# Reviewing a minibinder against a bacterial YdeI/OmpD-associated protein

A methionine in a loop near the C terminus was the landmark of this site on a bacterial YdeI/OmpD-associated family protein. Aromatic side chains and an aspartate lay nearby, and a basic N-terminal stretch completed the surface. The binder was a helical minibinder of 94 residues. All structures and binding effects described here were computed, and none was measured.

Target sequence: MAPTSPRRKRPRYPMPTFIEDALVETKLMAVYKSRPPYQQNDFTGWIARAKREDTRQSRLTQMLNELERGDTYMKMAWRRKSQ

Starting binder: MKKKMKKLLKKAIKFMKKIKKVLKKAKLDDDEQERFTFLYKELKKSAKEIKKVLKSGESSKEEMKKIQEEFENVIDYAESHKEEIDALLAEINQ

Predicted complex (target, then binder):
């Protein structure tokens, strides 16, 4: 019958424990959850899809730095809308 | 340096045309709308800045390198969307 529409939706990536632990340790979980949903899913999926451990850690470090900085997303300038 | 910037500009224009059509004609949820709007805005801003640099010829080598790197980041993000964009365009045409 008709092809079902949901196949175009991006997969949701469950947060691996090592990312969760890093966000808790750095106290950035609230900042992470304040990001738009697409950014949350992009970060988690991007880090989790790394095949090598050094790449995975580099991507994790980049996410943490961007969350701490607050005005960057995937190395692009991004401005939080509140305030 | 200028050759690379012209290549990046050509890529950006191609993405902008496709994304504009997606934003106008595809059924997007709120998250998709925000994401593609952000990407389109970044592509447009970067393309405008590159065109300005290419036309004027005044920028220092260091300034041009910084602008190119920023533009490459926007293009990289756009390329991560390529398959999703193509699928959305195919749905529009069905």
């Amino acid at each position: 019958m008709a092809p079902t529409s949901p196949r175009r939706k991006r997969p949701r990536y469950p947060m691996p424990t090592f990312i969760e632990d890093a966000l808790v340790e750095t106290k950035l979980m609230a900042v992470y959850k304040s990001r738009p949903p697409y950014q949350q899913n992009d970060f988690t999926g991007w880090i989790a899809r790394a095949k090598r451990e050094d790449t995975r850690q580099s991507r994790l470090t980049q996410m943490l730095n961007e969350l701490e900085r607050g005005d960057t997303y995937m190395k692009m300038a991004w401005r939080r809308k509140s305030q | 340096m200028k050759k690379k910037m012209k290549k990046l500009l050509k890529k950006a224009i191609k993405f902008m045309k496709k994304i504009k059509k997606v934003l106008k004609k595809a059924k997007l949820d709120d998250d998709e709308q925000e994401r593609f709007t952000f990407l389109y805005k970044e592509l447009k801003k970067s393309a405008k800045e590159i065109k300005k640099v290419l036309k004027s010829g005044e920028s220092s080598k260091e300034e041009m390198k910084k602008i190119q790197e920023e533009f490459e980041n926007v293009i990289d993000y756009a390329e991560s969307h390529k398959e999703e964009i193509d699928a959305l365009l195919a749905e529009i045409n069905q």

In the starting model, binder F38 and E42 on helix 2, with V74 and Y77 on helix 3, gathered around that methionine, target M76. Binder D31, E34 and R35 lay against target Y38, while D29, E32 and E91 paired with target R8 or K9. Each candidate was made from the running best and compared with it.

## 1. S80M

Under S80M, predicted binding was better. The serine on helix 3 had made no lasting contact, whereas methionine lay against target D42, W46 and M74. Its longer, flexible side chain probably covered nonpolar surface that serine could not reach. This candidate became the running best.

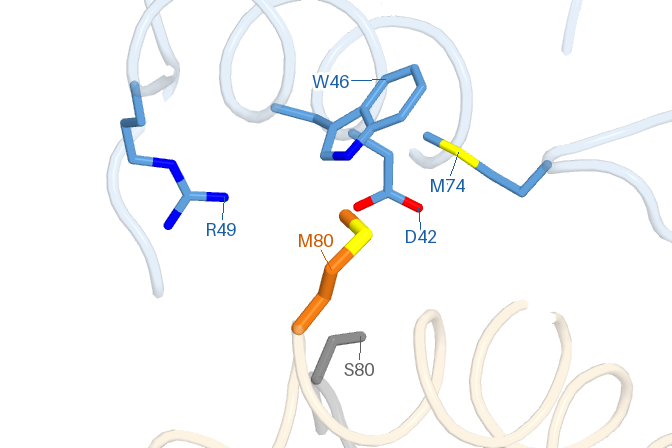
S80M is shown with the old side chain in gray, the new one in orange, and target D42, W46, R49 and M74 in blue. Dashes in these pictures mark polar contacts in a single prediction; some don't hold up in repeat predictions, and the text doesn't count them.

## 2. E42K and N73Y

With E42K and N73Y, the candidate was predicted to underperform the running best. On helix 2, lysine kept the glutamate's contact with target M76 and hydrogen-bonded to the M74 backbone. On helix 3, tyrosine kept the asparagine's contact with target K75, added packing against W46 and M74, and also bonded to that backbone. Binder V74, however, lost target M76. The additions may have disturbed the existing fit, and the pair was dropped.

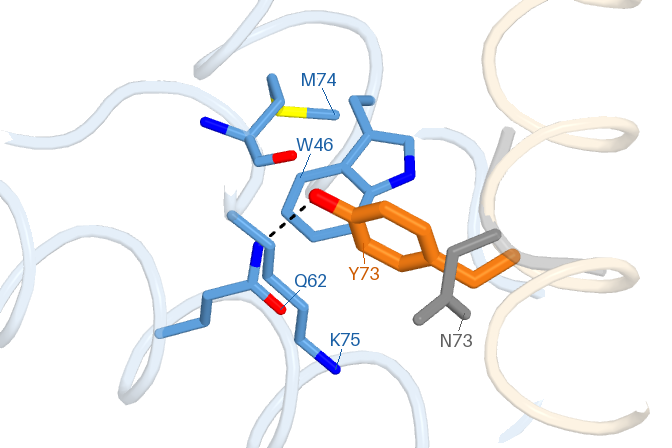
N73Y is shown near target W46, M74 and K75, with the old binder laid onto the new pose.

## 3. Y77G

The computed verdict on Y77G was strongly detrimental. This helix 3 tyrosine had hydrogen-bonded to target D42 and nestled against D42, Y73, M74 and M76. With glycine, no reliable bound arrangement emerged. Removing both ring and hydroxyl probably cost the interface an anchor, and glycine can also destabilize a helix. Tyrosine stayed.

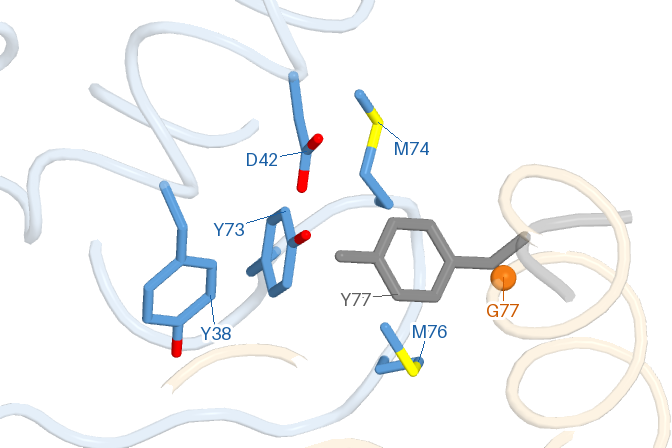
Y77G is shown with target Y38, D42, Y73, M74 and M76.

## 4. F38K

Under F38K, modelled binding was far worse. The helix 2 phenylalanine had rested against target Y73, M76 and W78, while lysine offered only a hydrogen bond to the A77 backbone. A slender, charged side chain was probably a poor replacement for a ring on this nonpolar patch. Phenylalanine was retained.

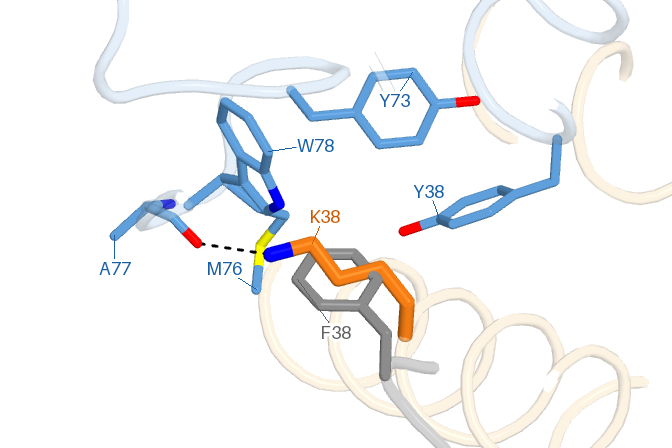
F38K is shown beside target Y73, M76, A77 and W78.

## 5. F38K and E91L

The pairing of F38K and E91L fell short of the running best in the prediction. Lysine only grazed target Y38, A77 and W78, and leucine on helix 3 lost the glutamate's faint contact with target R7. The binder shifted, bringing its N73 from target K75 to W46 and R59, and breaking bonds from its D29 and D31 to target K9 and Y38. The new pose may explain the smaller penalty than for F38K alone, but neither substitution was kept.

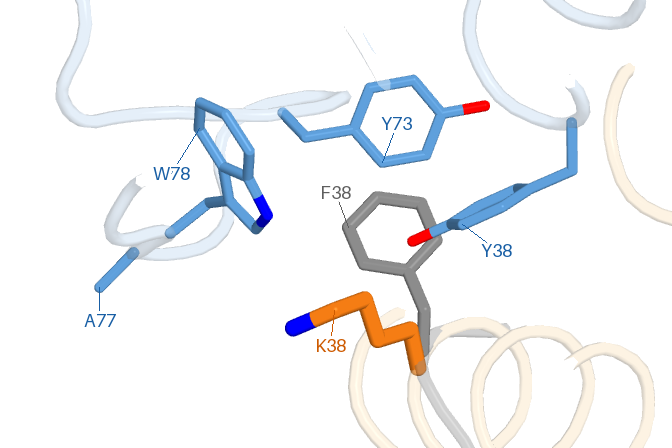
F38K is shown near target Y38, Y73, A77 and W78, with the old binder laid onto the new pose.

## 6. D29S and Y77Q

D29S with Y77Q was predicted to be severely detrimental. Binder D29, in the loop before helix 2, had formed a salt bridge with target K9, and Y77 had bonded to target D42 while packing around M76. No trustworthy pose was found for the candidate, and it was discarded. Glutamine can hydrogen-bond but has no ring, which fitted the glycine result, although D29S could have contributed.

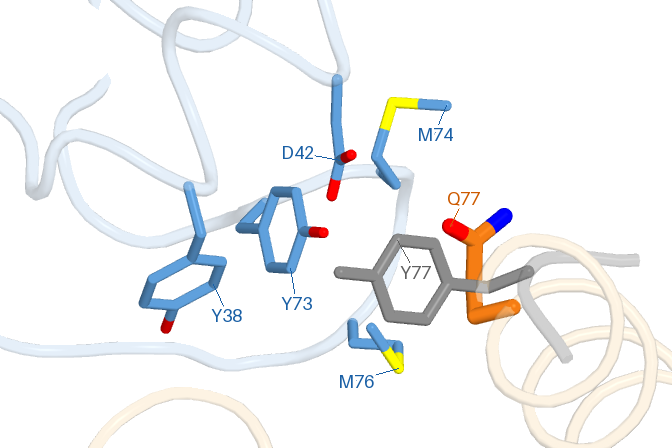
Y77Q is shown with target D42, Y73, M74 and M76.

## 7. D29Y and V74Y

Under D29Y and V74Y, expected binding was essentially unaffected. The loop tyrosine traded the salt bridge to target K9 for packing against P6 and R10 and a bond to the R8 backbone. The helix 3 tyrosine touched target M76, as valine had. Elsewhere, binder D31 and R35 gained salt bridges to target R10 and D42, respectively, while D31 lost its bond to target Y38 and F38 left target Y73. Gains and losses may have cancelled, and the running best stood.

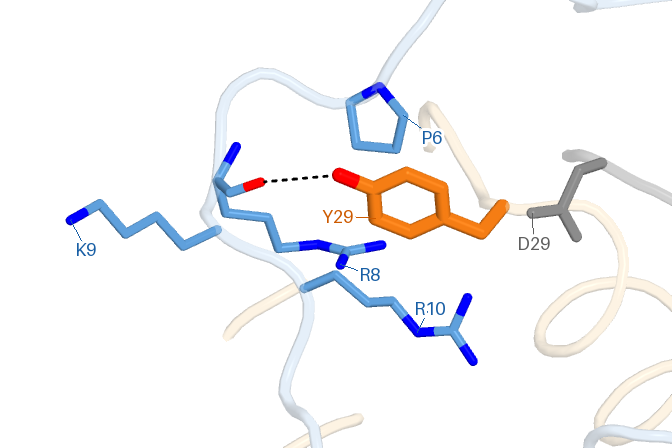
D29Y is shown near target P6, R8, K9 and R10.

## 8. E32Q

The E32Q candidate was predicted to trail the running best, where this helix 2 glutamate formed a salt bridge with target R7. Glutamine instead hydrogen-bonded to the R8 backbone. Because the side chains are similar in size, the lost negative charge was the likely cause, even though binder D31 gained a salt bridge with target R10. Glutamate was kept.

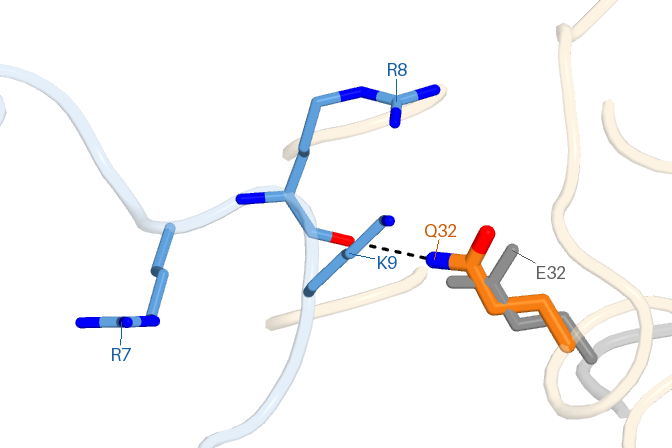
E32Q is shown beside target R7, R8 and K9.

## 9. E34Y and M80D

The modelled effect of E34Y and M80D was highly detrimental. Tyrosine on helix 2 kept the glutamate's contact with target Y38 but lost P36. Aspartate formed a salt bridge with target R49 in place of the methionine's packing against D42, W46 and M74, and binder F38 lost target W78. An ion pair probably could not repay so much lost packing, though the blame could not be divided. Both were rejected.

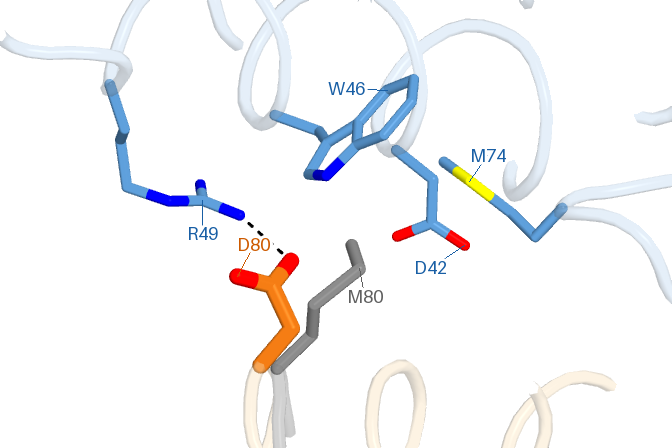
M80D is shown with target D42, W46, R49 and M74.

## 10. E34W and E91M

Under E34W and E91M, computed binding was worse. Tryptophan, like tyrosine before it, touched target Y38 but gave up P36, and methionine lost the glutamate's faint contact with target R7. Binder D31 exchanged its bond to the target Y38 backbone for a salt bridge with R10. Bulky rings may fit poorly at position 34, although neither was tested alone. The pair was set aside.

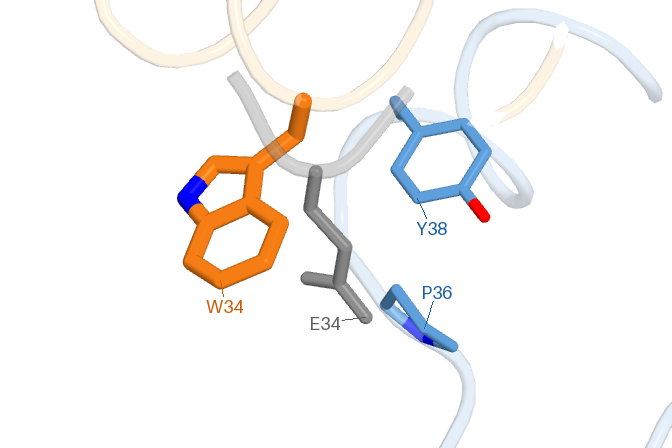
E34W is shown beside target P36 and Y38.

## 11. R35W

R35W roughly matched the running best in predicted binding. The helix 2 arginine had lain against target R10 and Y38, uncomfortably near the positive charge of R10. Tryptophan kept both contacts without that charge. Binder Y77 and H81 gained hydrogen bonds to target Y73 and D42, respectively, and E84 paired with target R10, but D29 lost target K9. Relieving the apparent repulsion was evidently not enough here, and the substitution was not adopted.

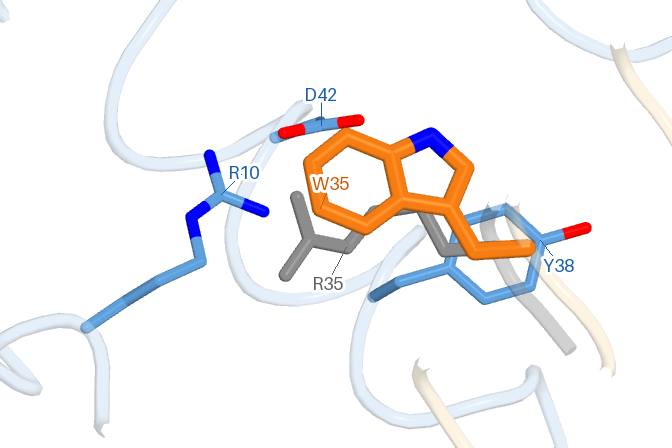
R35W is shown with target R10, Y38 and D42.

## 12. Y77E and E91P

The prediction for Y77E with E91P was sharply detrimental. Glutamate touched and hydrogen-bonded to target Y73, but lost M74 and M76 and put a negative charge beside D42, formerly the tyrosine's bonding partner. Proline lost the slight contact with target R7 and may have disturbed the end of helix 3. Loss of the ring again seemed the likeliest cause, perhaps compounded by repulsion. Neither was kept.

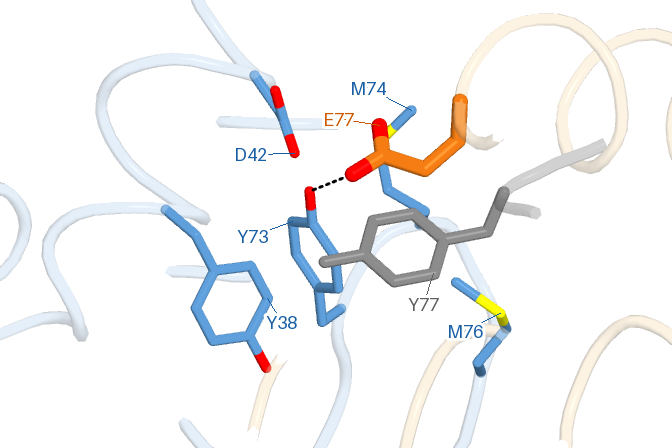
Y77E is shown among target D42, Y73, M74 and M76.

## 13. A87D and E91D

Under A87D and E91D, predicted binding improved. Both sat late in helix 3. Position 87 made no persistent contact before or after, while D91 settled against target R7, which glutamate had only brushed. Extra negative charge near the target's basic stretch may have helped, though the contacts explained little. Both were carried into the new running best.

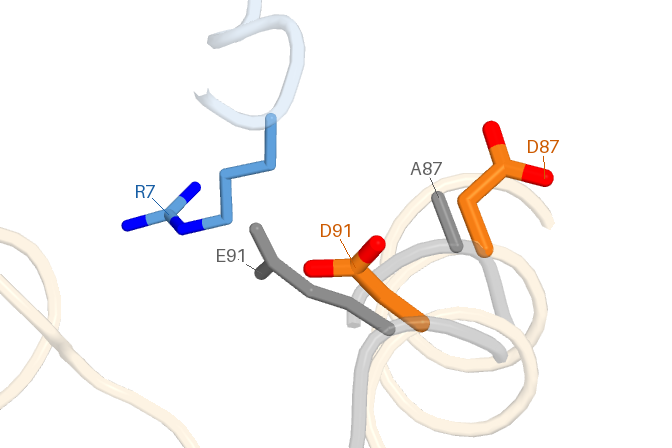
E91D and A87D are shown with target R7.

## 14. E42D

The E42D candidate was expected to underperform the running best. Both acids on helix 2 touched target M76, so the contacts did not explain the decline. Aspartate is shorter and less favorable in helices, and either property could have mattered. Glutamate remained.

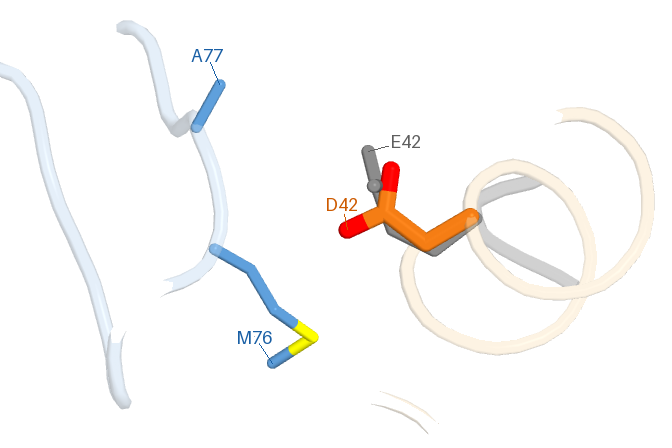
Binder substitution E42D is shown beside target M76 and A77.

## 15. A26G and R35Q

The computed verdict on A26G with R35Q was beneficial. Loop position 26 had no lasting target contact either way. Glutamine kept the arginine's packing against target Y38 and replaced the like-charge encounter with R10 by a hydrogen bond. Binder E32 reached target R10, and Y77 and H81 bonded to target Y73 and D42, respectively. Binder D29, F38 and M80 lost target K9, Y73 and M74, in that order.

Since tryptophan had removed the same charge without benefit, the glutamine's hydrogen bond or the glycine's flexibility may have made the difference. Both substitutions joined the running best.

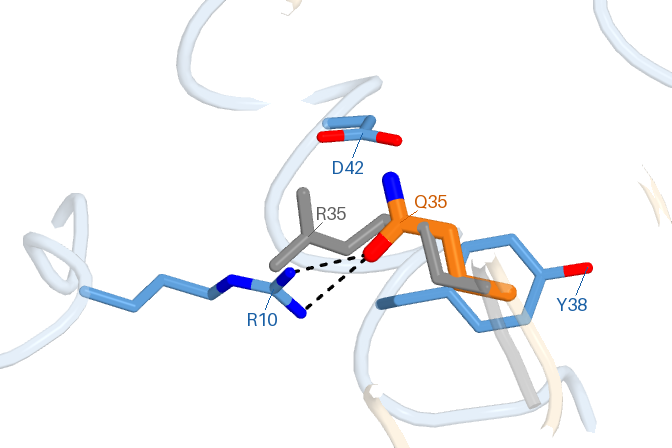
R35Q is shown with target R10, Y38 and D42.

## 16. K27Q and D31L

Under K27Q and D31L, modelled binding was much worse. Loop position 27 went from grazing target R7 to bonding with it through the backbone. On helix 2, leucine kept the aspartate's packing against target P37 and Y38 and touched R10, but lost the R10 salt bridge and the hydrogen bond to the Y38 backbone. Binder E32 also left target R10, while Q35 and F38 gained target D42 and Y73, respectively. The missing carboxylate was the more plausible cause, and the pair was dropped.

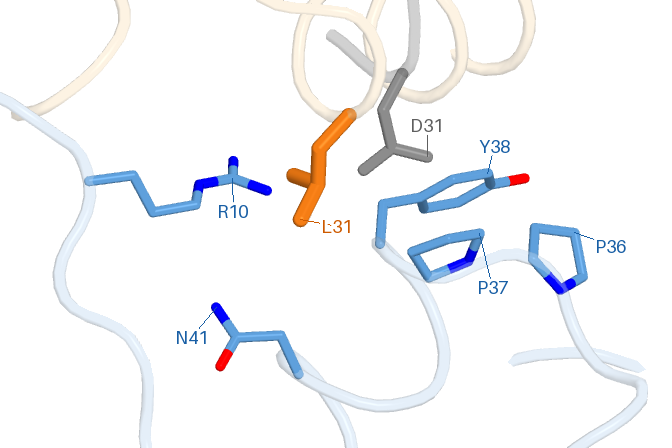
D31L is shown beside target R10, P37 and Y38.

## 17. D91E

D91E was predicted to be about level with the running best. The helix 3 aspartate now only skimmed target R8, and glutamate skimmed P6 and R8. This hinted that A87D had mattered more in candidate 13, although the binder had changed since. Aspartate stayed.

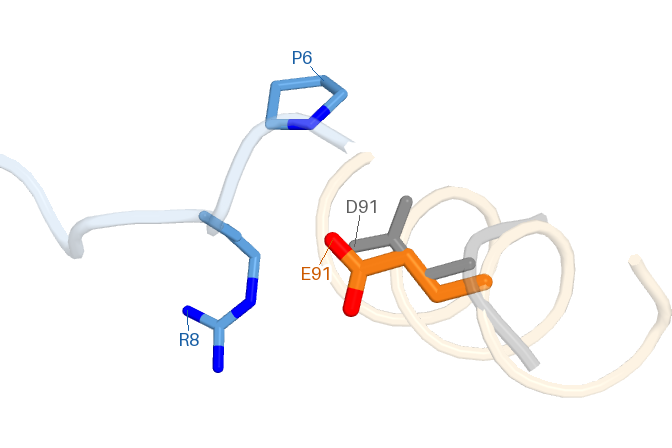
D91E is shown near target P6 and R8.

## The overall best design

Candidate 15 was the overall best, carrying A26G, R35Q, S80M, A87D and E91D. It was predicted to bind far better than the starting design, with a confidently modelled interface.

Final binder: MKKKMKKLLKKAIKFMKKIKKVLKKGKLDDDEQEQFTFLYKELKKSAKEIKKVLKSGESSKEEMKKIQEEFENVIDYAEMHKEEIDDLLADINQ

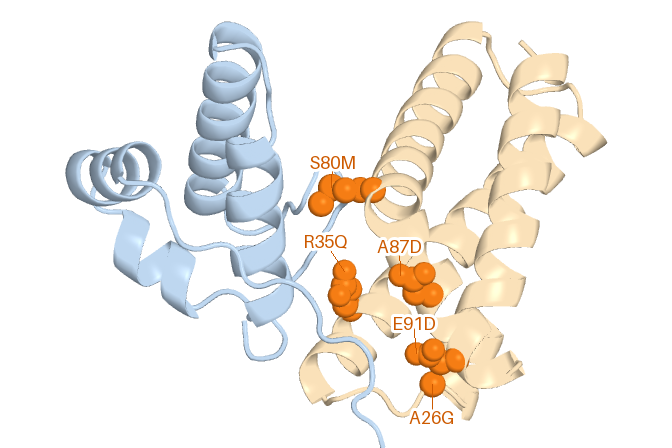
The final complex shows the target in pale blue, the binder in pale orange, and side chains that differ from the start as orange spheres.

## What this target wanted

The predictions favored aromatic binder residues around target M76: tyrosine at 77, which also hydrogen-bonded to target D42 and Y73, and phenylalanine at 38, which reached target W78. Methionine at 80 usefully extended the packing to target W46, and glutamate was preferred at 42.

Toward the target's basic stretch, the models favored acids at binder positions 31 and 32. Glutamine at 35 with glycine at 26, and aspartates at 87 and 91, were supported only as pairs, with either acid serving at 91.

The changes to avoid, on these predictions, were losing the ring at 38 or 77, neutralizing 32 and shortening 42. Paired substitutions also cautioned against leucine at 31, bulky aromatics at 34 and aspartate at 80. New contacts at the expense of these established ones generally brought no predicted gain.